# A helical minibinder against Cse2/CasB

The surface covered here, on the type I-E CRISPR-associated protein Cse2/CasB from Alphaproteobacteria, has two parts: a helical patch near the N-terminus, and neighbouring loops that mix charged and hydrophobic side chains. An 89-residue minibinder lies across both. All structures and effects on binding come from computational models of the complex, with nothing measured.

Target sequence: MSDMPEPVKLNFGASVEEVAMLLPRLTPGERAALRRMDDNGAGCPAFWHLAAKGGFLEDRRTGVWIRIVRIMASLFPRGEVSPTHCLHDVRRGLGTALCDGGEPGWGAGENPRPFLSEARLERFLATPDDRRGDALERILRPLAAHRAPDWGVNCCEIAQLLLFPATNDKLRAIARDYYRRKDTARPIARQEDVSA

Starting binder: MDPRYEKLRAALERLQASDSNDPSKASEFYYDALEYLRDLRVEQVALKGSGDDAGKARVARQIAGAEQLVAQFYEVYSDRFLKQRAEQQ

Computed backbone of the complex, before any changes:
Amino acid sequence: MSDMPEPVKLNFGASVEEVAMLLPRLTPGERAALRRMDDNGAGCPAFWHLAAKGGFLEDRRTGVWIRIVRIMASLFPRGEVSPTHCLHDVRRGLGTALCDGGEPGWGAGENPRPFLSEARLERFLATPDDRRGDALERILRPLAAHRAPDWGVNCCEIAQLLLFPATNDKLRAIARDYYRRKDTARPIARQEDVSA
Amino acid sequence: MDPRYEKLRAALERLQASDSNDPSKASEFYYDALEYLRDLRVEQVALKGSGDDAGKARVARQIAGAEQLVAQFYEVYSDRFLKQRAEQQ
Repeated sequence: MSDMPEPVKLNFGASVEEVAMLLPRLTPGERAALRRMDDNGAGCPAFWHLAAKGGFLEDRRTGVWIRIVRIMASLFPRGEVSPTHCLHDVRRGLGTALCDGGEPGWGAGENPRPFLSEARLERFLATPDDRRGDALERILRPLAAHRAPDWGVNCCEIAQLLLFPATNDKLRAIARDYYRRKDTARPIARQEDVSA
Repeated sequence: MDPRYEKLRAALERLQASDSNDPSKASEFYYDALEYLRDLRVEQVALKGSGDDAGKARVARQIAGAEQLVAQFYEVYSDRFLKQRAEQQ
């Protein structure tokens, strides 16, 4: 069997995973510097280290990667670092996380309210490509503050929305994940069974 | 003790012993471990209002075990993936 070299082309999914795995290894000061970067600025030393290790050094969309890394650093829990702090989880789509807020036990009550309201989700999904980055960062800021530190979100979906024009299929997938999560939190009415 | 824990521990041991850099196996373990931990956190919340002290203690032990596996994975990941990236340069 031959050794298969990694592709020369950018694999943004692998890049996102590498950033997510490296963030806990940075100092608190380095993570703070990442959170304060300007899209139009030169980045910071930690950003360029991540670009080299994550394989996106050659991608000329530097401002977009600055925003991606800033968002990921902002989603990463502040304070004392634990080995279980989880940021990126391919199994928790953006829509799922926006519905349950990364809150253990969400959905246990009667008719639970989504973390991001349906109206705010609708406004986000309707946002044009040229304003989607700002809108995304705005809805993710409360998520970062609310979520349990070991409940991640699919940061590949976040990166995809910033690196490429959003397709209707991608936006519909986010909505589908959100409403699927909402629907699975709402059990069949037991009161109707009992009163019947 | 918990079959999910034992399955994860065995998978991590295979990653530690493997000569190959197989990112998909590493990712599979990591996300399986996180899913286990999430299920345990959900159970812990469900038990919080109960009088099941034995259940609370069991879930706490299971959470600690899952946390240890994730911490060990970060050590394996750092050794394997950082080294692999450096060799690409």

Binder helix 2 runs along the target loops bearing Asp89, Arg91, Asp150 and Trp151. Helix 3 reaches from target Thr84 to the helical patch around Glu18 and Met21. Mutations are always in the binder, and each trial modifies, and is compared with, the best design so far.

## Helix 2 and the target loops

Trial 1 makes Tyr31→Thr and Asp32→Glu, and predicted affinity falls sharply. Tyr31 normally hydrogen bonds to target Glu17 and His88 and lies against the His88–Arg91 stretch, while Asp32 forms a salt bridge with Arg91. The variant has no reliable placement on the target. Glutamate keeps the charge, so losing the broad aromatic ring is the likelier cause, though neither mutation is tested alone.

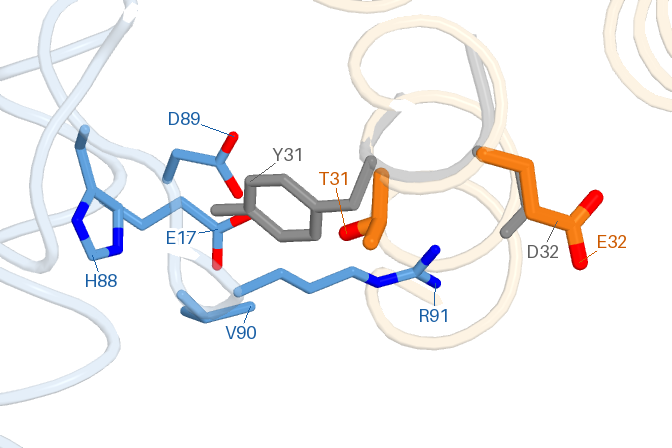
Tyr31→Thr and Asp32→Glu overlaid on the earlier pose near target Glu17 and His88–Arg91, with old side chains gray, new ones orange and target residues blue. In every panel, a dashed line is a polar contact in that particular model; the description keeps to bonds found in a majority of the models.

In trial 2, Leu34→Ile and Glu35→Asp leave predicted affinity about the same. Isoleucine keeps leucine's contact with target Cys86 and adds Asp150, and the shorter acid still pairs with Arg91. Elsewhere, new hydrogen bonds to the target backbone may offset losses such as binder Asp32's salt bridge. The starting design stays.

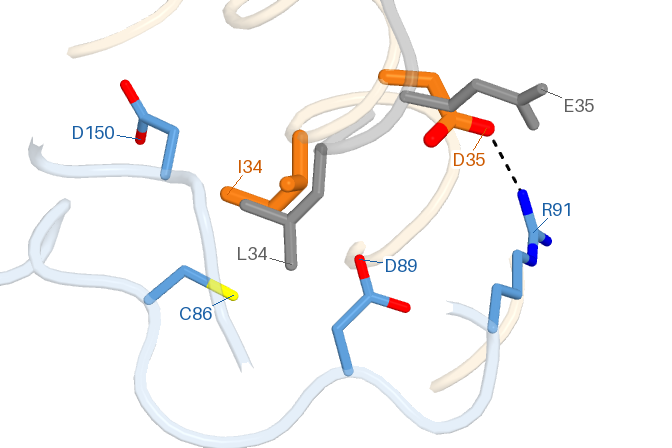
Leu34→Ile and Glu35→Asp beside target Cys86, Asp89, Arg91 and Asp150.

With Arg41→Leu and Val45→Gln, trial 3 is a much poorer predicted binder. Leucine cannot reproduce Arg41's salt bridge to target Asp150, and glutamine puts a longer, polar group where valine rests on target Pro104 and Gly105. Either could explain why the binding mode becomes uncertain.

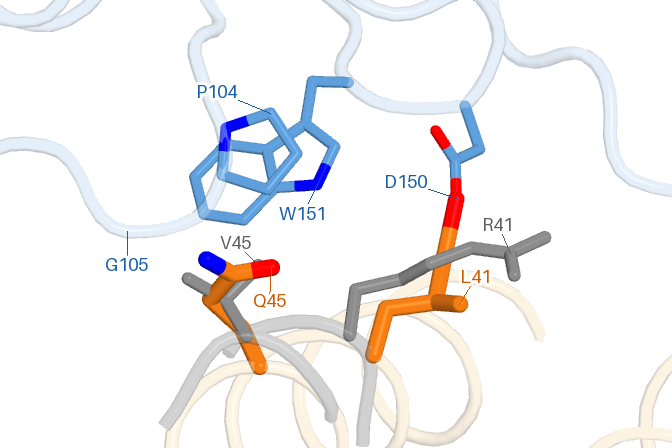
Arg41→Leu and Val45→Gln with target Pro104, Gly105, Asp150 and Trp151.

## Across helices 2 and 3

Trial 4 combines Arg38→Phe in helix 2 with Tyr74→Asp, Leu82→Tyr and Arg85→Tyr in helix 3. Predicted affinity decreases greatly, and no dependable complex emerges. The two arginines had paired with target Asp89 and Glu18 respectively, Tyr74 had covered Met21, Pro24 and Pro83, and Leu82 had met Leu22. With both parts of the interface altered, the blame cannot be assigned.

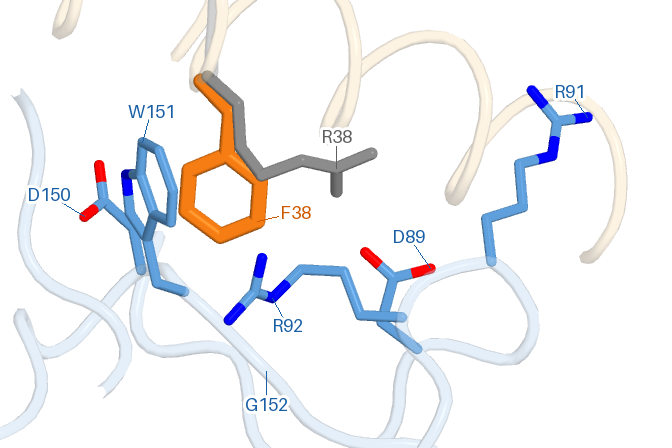
Arg38→Phe superimposed on the earlier pose, near target Asp89, Arg92 and Trp151.

Trial 5 introduces Lys25→Pro and Ser27→Lys in helix 2, with Ser50→Thr and Gln89→Arg in loop regions, and predicted affinity rises. Lys27 replaces serine's hydrogen bond to target Glu17 with a salt bridge and some packing. The other new residues make no lasting contact, and the faint touch of binder Gln89 on target Ala52 disappears. The charge pair is a plausible but unisolated source of the gain. All four mutations are carried forward.

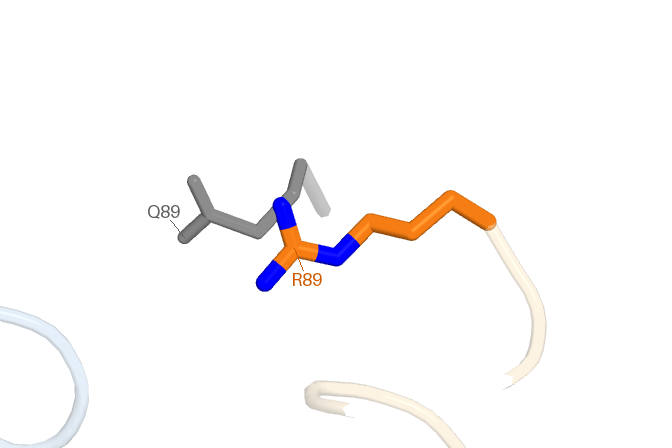
Gln89→Arg, with the old binder laid onto the new pose and no target residue near enough to draw.

Ser18→Asp and Tyr74→Ile make trial 6 a better predicted binder, and both are kept. Loop position 18 stays off the interface. At 74, the smaller hydrophobic side chain holds on to target Met21 and trades Pro83 for Thr84. Binder Arg38 and Arg41 gain packing against target Asp150 and Trp151 respectively, while a few other contacts lapse. Removing the ring may let the helices settle differently.

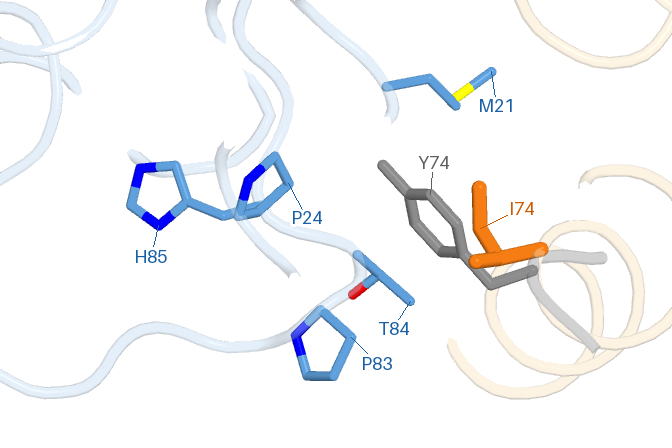
Tyr74→Ile among target Met21, Pro24, Pro83, Thr84 and His85.

For trial 7, with Leu37→Glu in helix 2 and Arg85→Tyr in helix 3, predicted affinity is far lower. Leu37 had rested against target Asp150, so glutamate brings two negative charges together. Tyr85 gives up the salt bridge to target Glu18 and, as the binder shifts, lies against Leu22, Leu26, His49 and Lys53. That packing does not appear to repay the electrostatic costs.

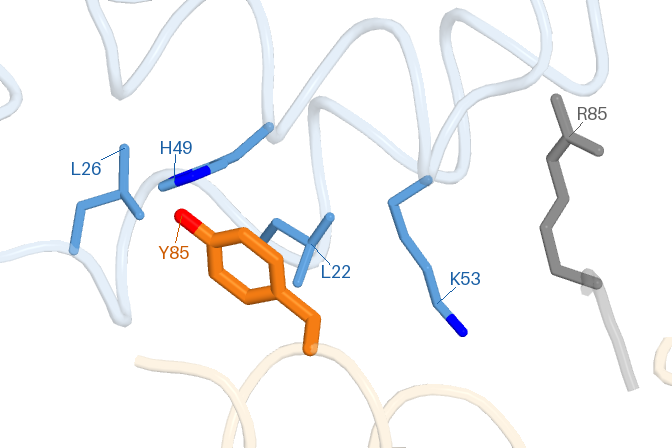
Arg85→Tyr by target Leu22, Leu26, His49 and Lys53, with the old binder laid onto the new pose.

Trial 8 carries Arg38→Phe, Arg41→Ile, Phe73→Leu and Ser78→Gln, and predicted affinity falls steeply. Both helix 2 salt bridges to target aspartates, Asp89 and Asp150, are removed. In helix 3, Phe73 had only grazed target Met21, and Ser78 had hydrogen bonded to Arg25. The model cannot place this variant with confidence, perhaps because the two acids lose their partners.

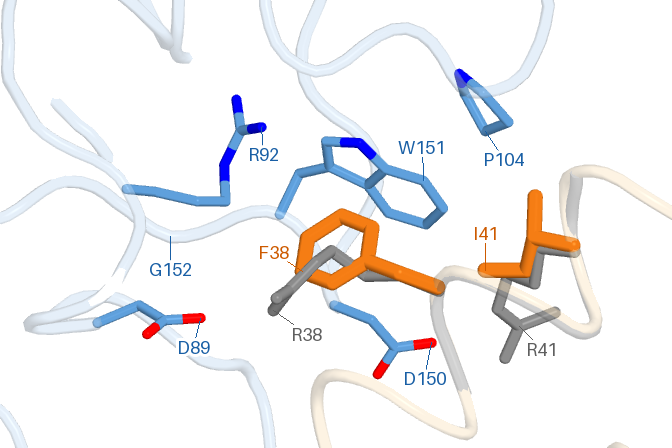
Arg38→Phe and Arg41→Ile overlaid on the earlier pose by target Asp89, Asp150 and Trp151.

## The face of helix 2

Glu28→Met, Tyr31→His, Asp32→Gln and Arg38→Phe give a far poorer predicted binder in trial 9. They remove two acids near target Arg91, shrink the ring lying along Asp89–Arg91, and break the salt bridge to Asp89. No trustworthy pose remains, which suggests that this loop needs complementary charges, a large ring, or both.

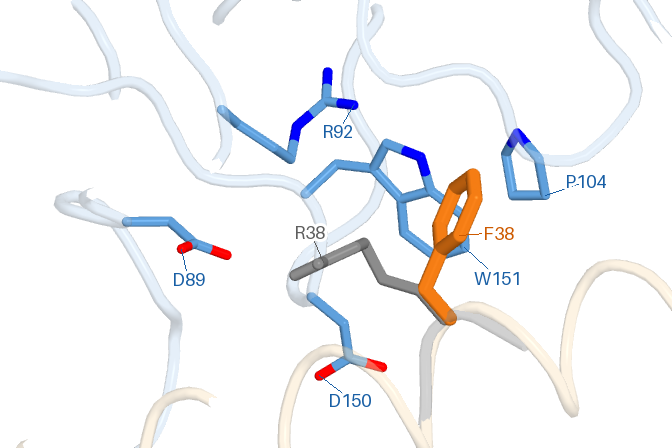
Arg38→Phe on the earlier pose, with target Asp89, Arg92, Asp150 and Trp151.

In trial 10, Glu28→Ile, Arg38→Val, Val45→Leu and Ala46→Phe are made together, and predicted affinity decreases. The more hydrophobic helix docks elsewhere. Val38 lies near target Tyr179, far in sequence from arginine's partner Asp89, while Leu45 meets Leu121 and Phe46 meets Leu125 and Leu171. Ile28 has no stable partner. Exchanging charges for nonpolar groups may erase the preference for the original site.

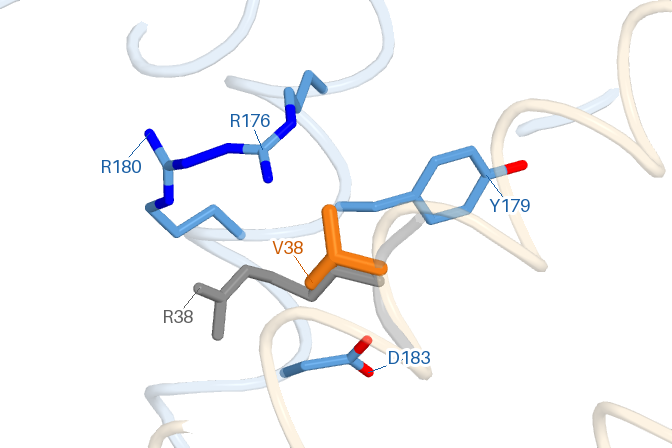
Arg38→Val with target Arg176, Tyr179, Arg180 and Asp183, the old binder laid onto the new pose.

Trial 11 pairs Val42→Ile with the reversion Arg89→Gln, and predicted affinity is essentially unchanged, so neither is adopted. Isoleucine meets target Pro104 and Trp151 just as valine does. At the binder's C-terminus, only a glancing contact with target Asn11 is lost, suggesting that the arginine contributes little at this stage.

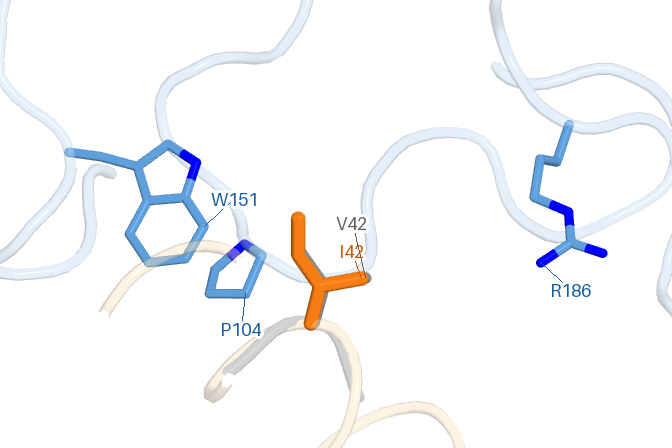
Val42→Ile next to target Pro104, Trp151 and Arg186.

After Leu37→Ile and Arg38→Glu in trial 12, predicted affinity is much lower and the pose is unresolved. Isoleucine is a modest change beside target Asp150. Glutamate, however, puts a negative charge where arginine had paired with target Asp89 and lain against Asp150 and Trp151. Repulsion from those aspartates probably outweighs any attraction to nearby target Arg92.

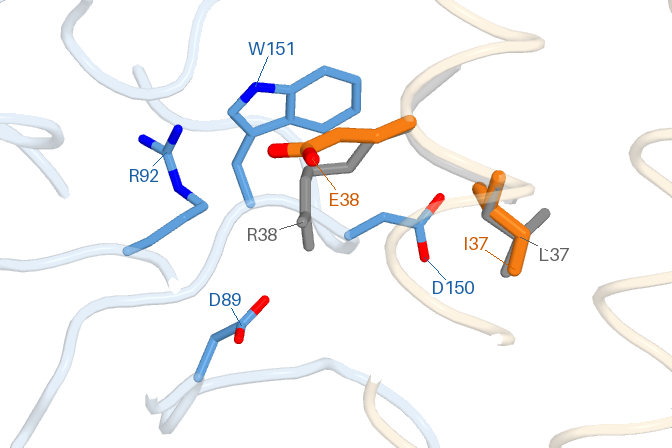
Leu37→Ile and Arg38→Glu overlaid on the earlier pose near target Asp89, Arg92, Asp150 and Trp151.

## Helix 3 beside target Met21

Trial 13 makes Phe73→Leu and Ile74→Thr, and predicted affinity increases. Phe73 had brushed target Met21, and Ile74 had contacted Met21 and Thr84, yet neither replacement touches the target consistently. The benefit may be indirect: binder Glu28 gains a salt bridge to target Arg91, Tyr31 bonds to the His88 backbone, and Leu37 reaches Thr84. Binder Arg38 also loses its close approach to the like-charged target Arg92. Both mutations join the best design so far.

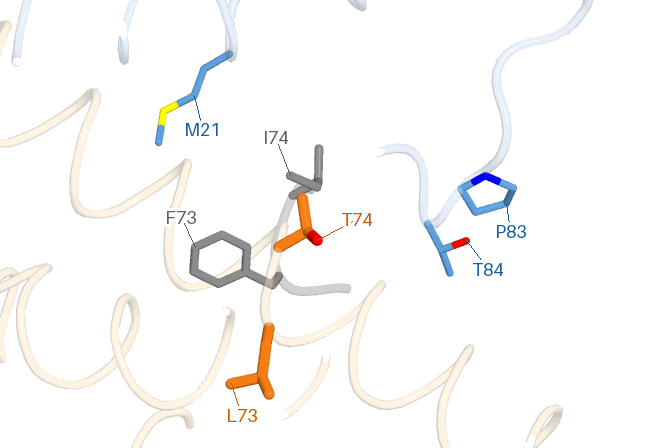
Phe73→Leu and Ile74→Thr with target Met21, Pro83 and Thr84.

## Around target Trp151 and Cys86

Predicted affinity holds roughly level with Asp39→Ala and Ala46→Arg in trial 14. Neither helix 2 position engages the target before or after, which may explain why the changes in charge matter so little. They are not retained.

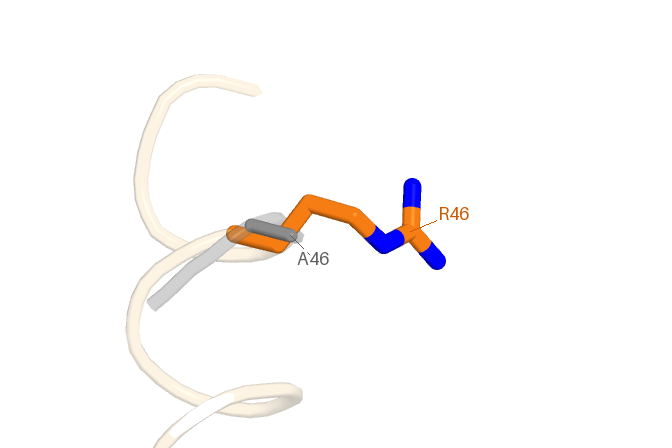
Ala46→Arg, with no target residue within drawing range.

Trial 15 combines Asp39→Ala with Val42→Thr, giving a comparable predicted binder that is also set aside. Position 39 remains out of contact. Threonine, shaped like valine but more polar, only skims target Gly105 and Trp151, so firm packing on the tryptophan from this position seems dispensable.

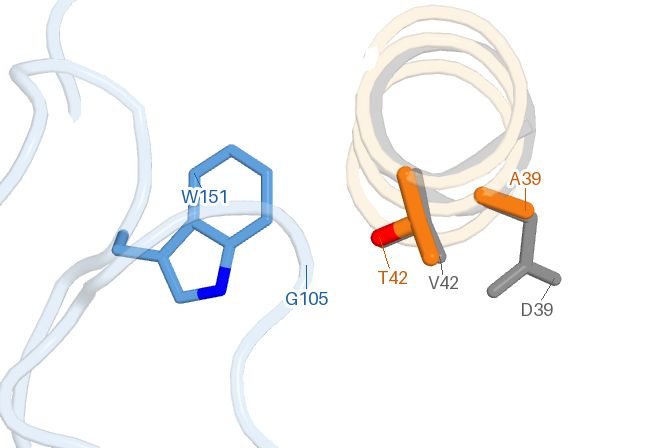
Asp39→Ala and Val42→Thr with target Gly105 and Trp151.

With Leu34→Met and Glu67→His in trial 16, predicted affinity hardly moves. Methionine keeps target Cys86 and adds Asp150, while binder Arg38 loses its packing on that aspartate. In helix 3, histidine rests on target Thr84 as glutamate did. These sites appear to accept the exchanges without benefit, and neither is kept.

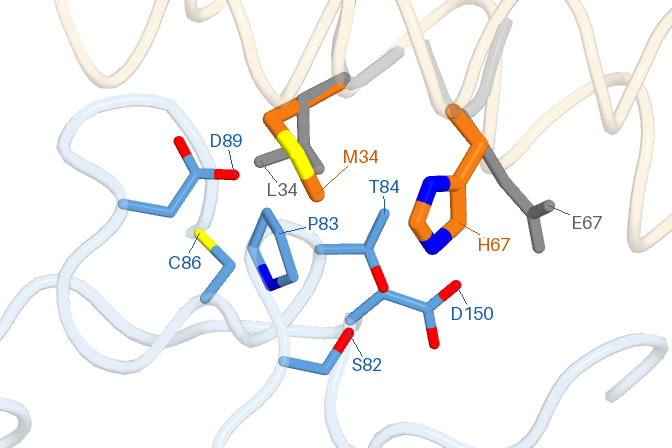
Leu34→Met and Glu67→His near target Thr84, Cys86 and Asp150.

## What the target favors

The overall best design comes from trial 13, with a confidently modelled interface and much higher predicted affinity than the start. It carries Ser18→Asp, Lys25→Pro, Ser27→Lys, Ser50→Thr, Phe73→Leu, Tyr74→Thr and Gln89→Arg.

Final binder: MDPRYEKLRAALERLQADDSNDPSPAKEFYYDALEYLRDLRVEQVALKGTGDDAGKARVARQIAGAEQLVAQLTEVYSDRFLKQRAEQR

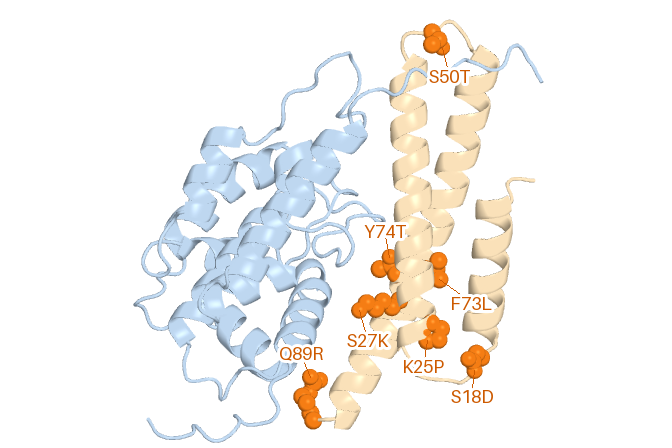
The final complex, with the target pale blue, the binder pale orange and side chains that differ from the start as orange spheres.

The predictions favor a helix 2 that matches the charges of the target loops: acids at binder 28, 32 and 35 around target Arg91, and arginines at 38 and 41 for target Asp89 and Asp150. They also favor the large ring of binder Tyr31 along target His88–Arg91. Medium hydrophobic residues suit binder 34 and 37, against target Cys86 and Thr84, while positions 39, 42 and 67 tolerate the substitutions tried.

On helix 3, the models favor less bulk around 73 and 74. Binder Tyr77, Ser78, Phe81 and Leu82 cover target Met21, and binder Arg85 and Arg89 pair with target Glu18. The contact between binder Lys27 and target Glu17 does not persist in the final model.

The predictions argue against acids beside the target's aspartates, a more hydrophobic helix 2 face, and replacing binder Tyr31, Arg38, Arg41 or Arg85. Every such replacement lowers predicted affinity, though always alongside other mutations, so each residue's importance remains an inference.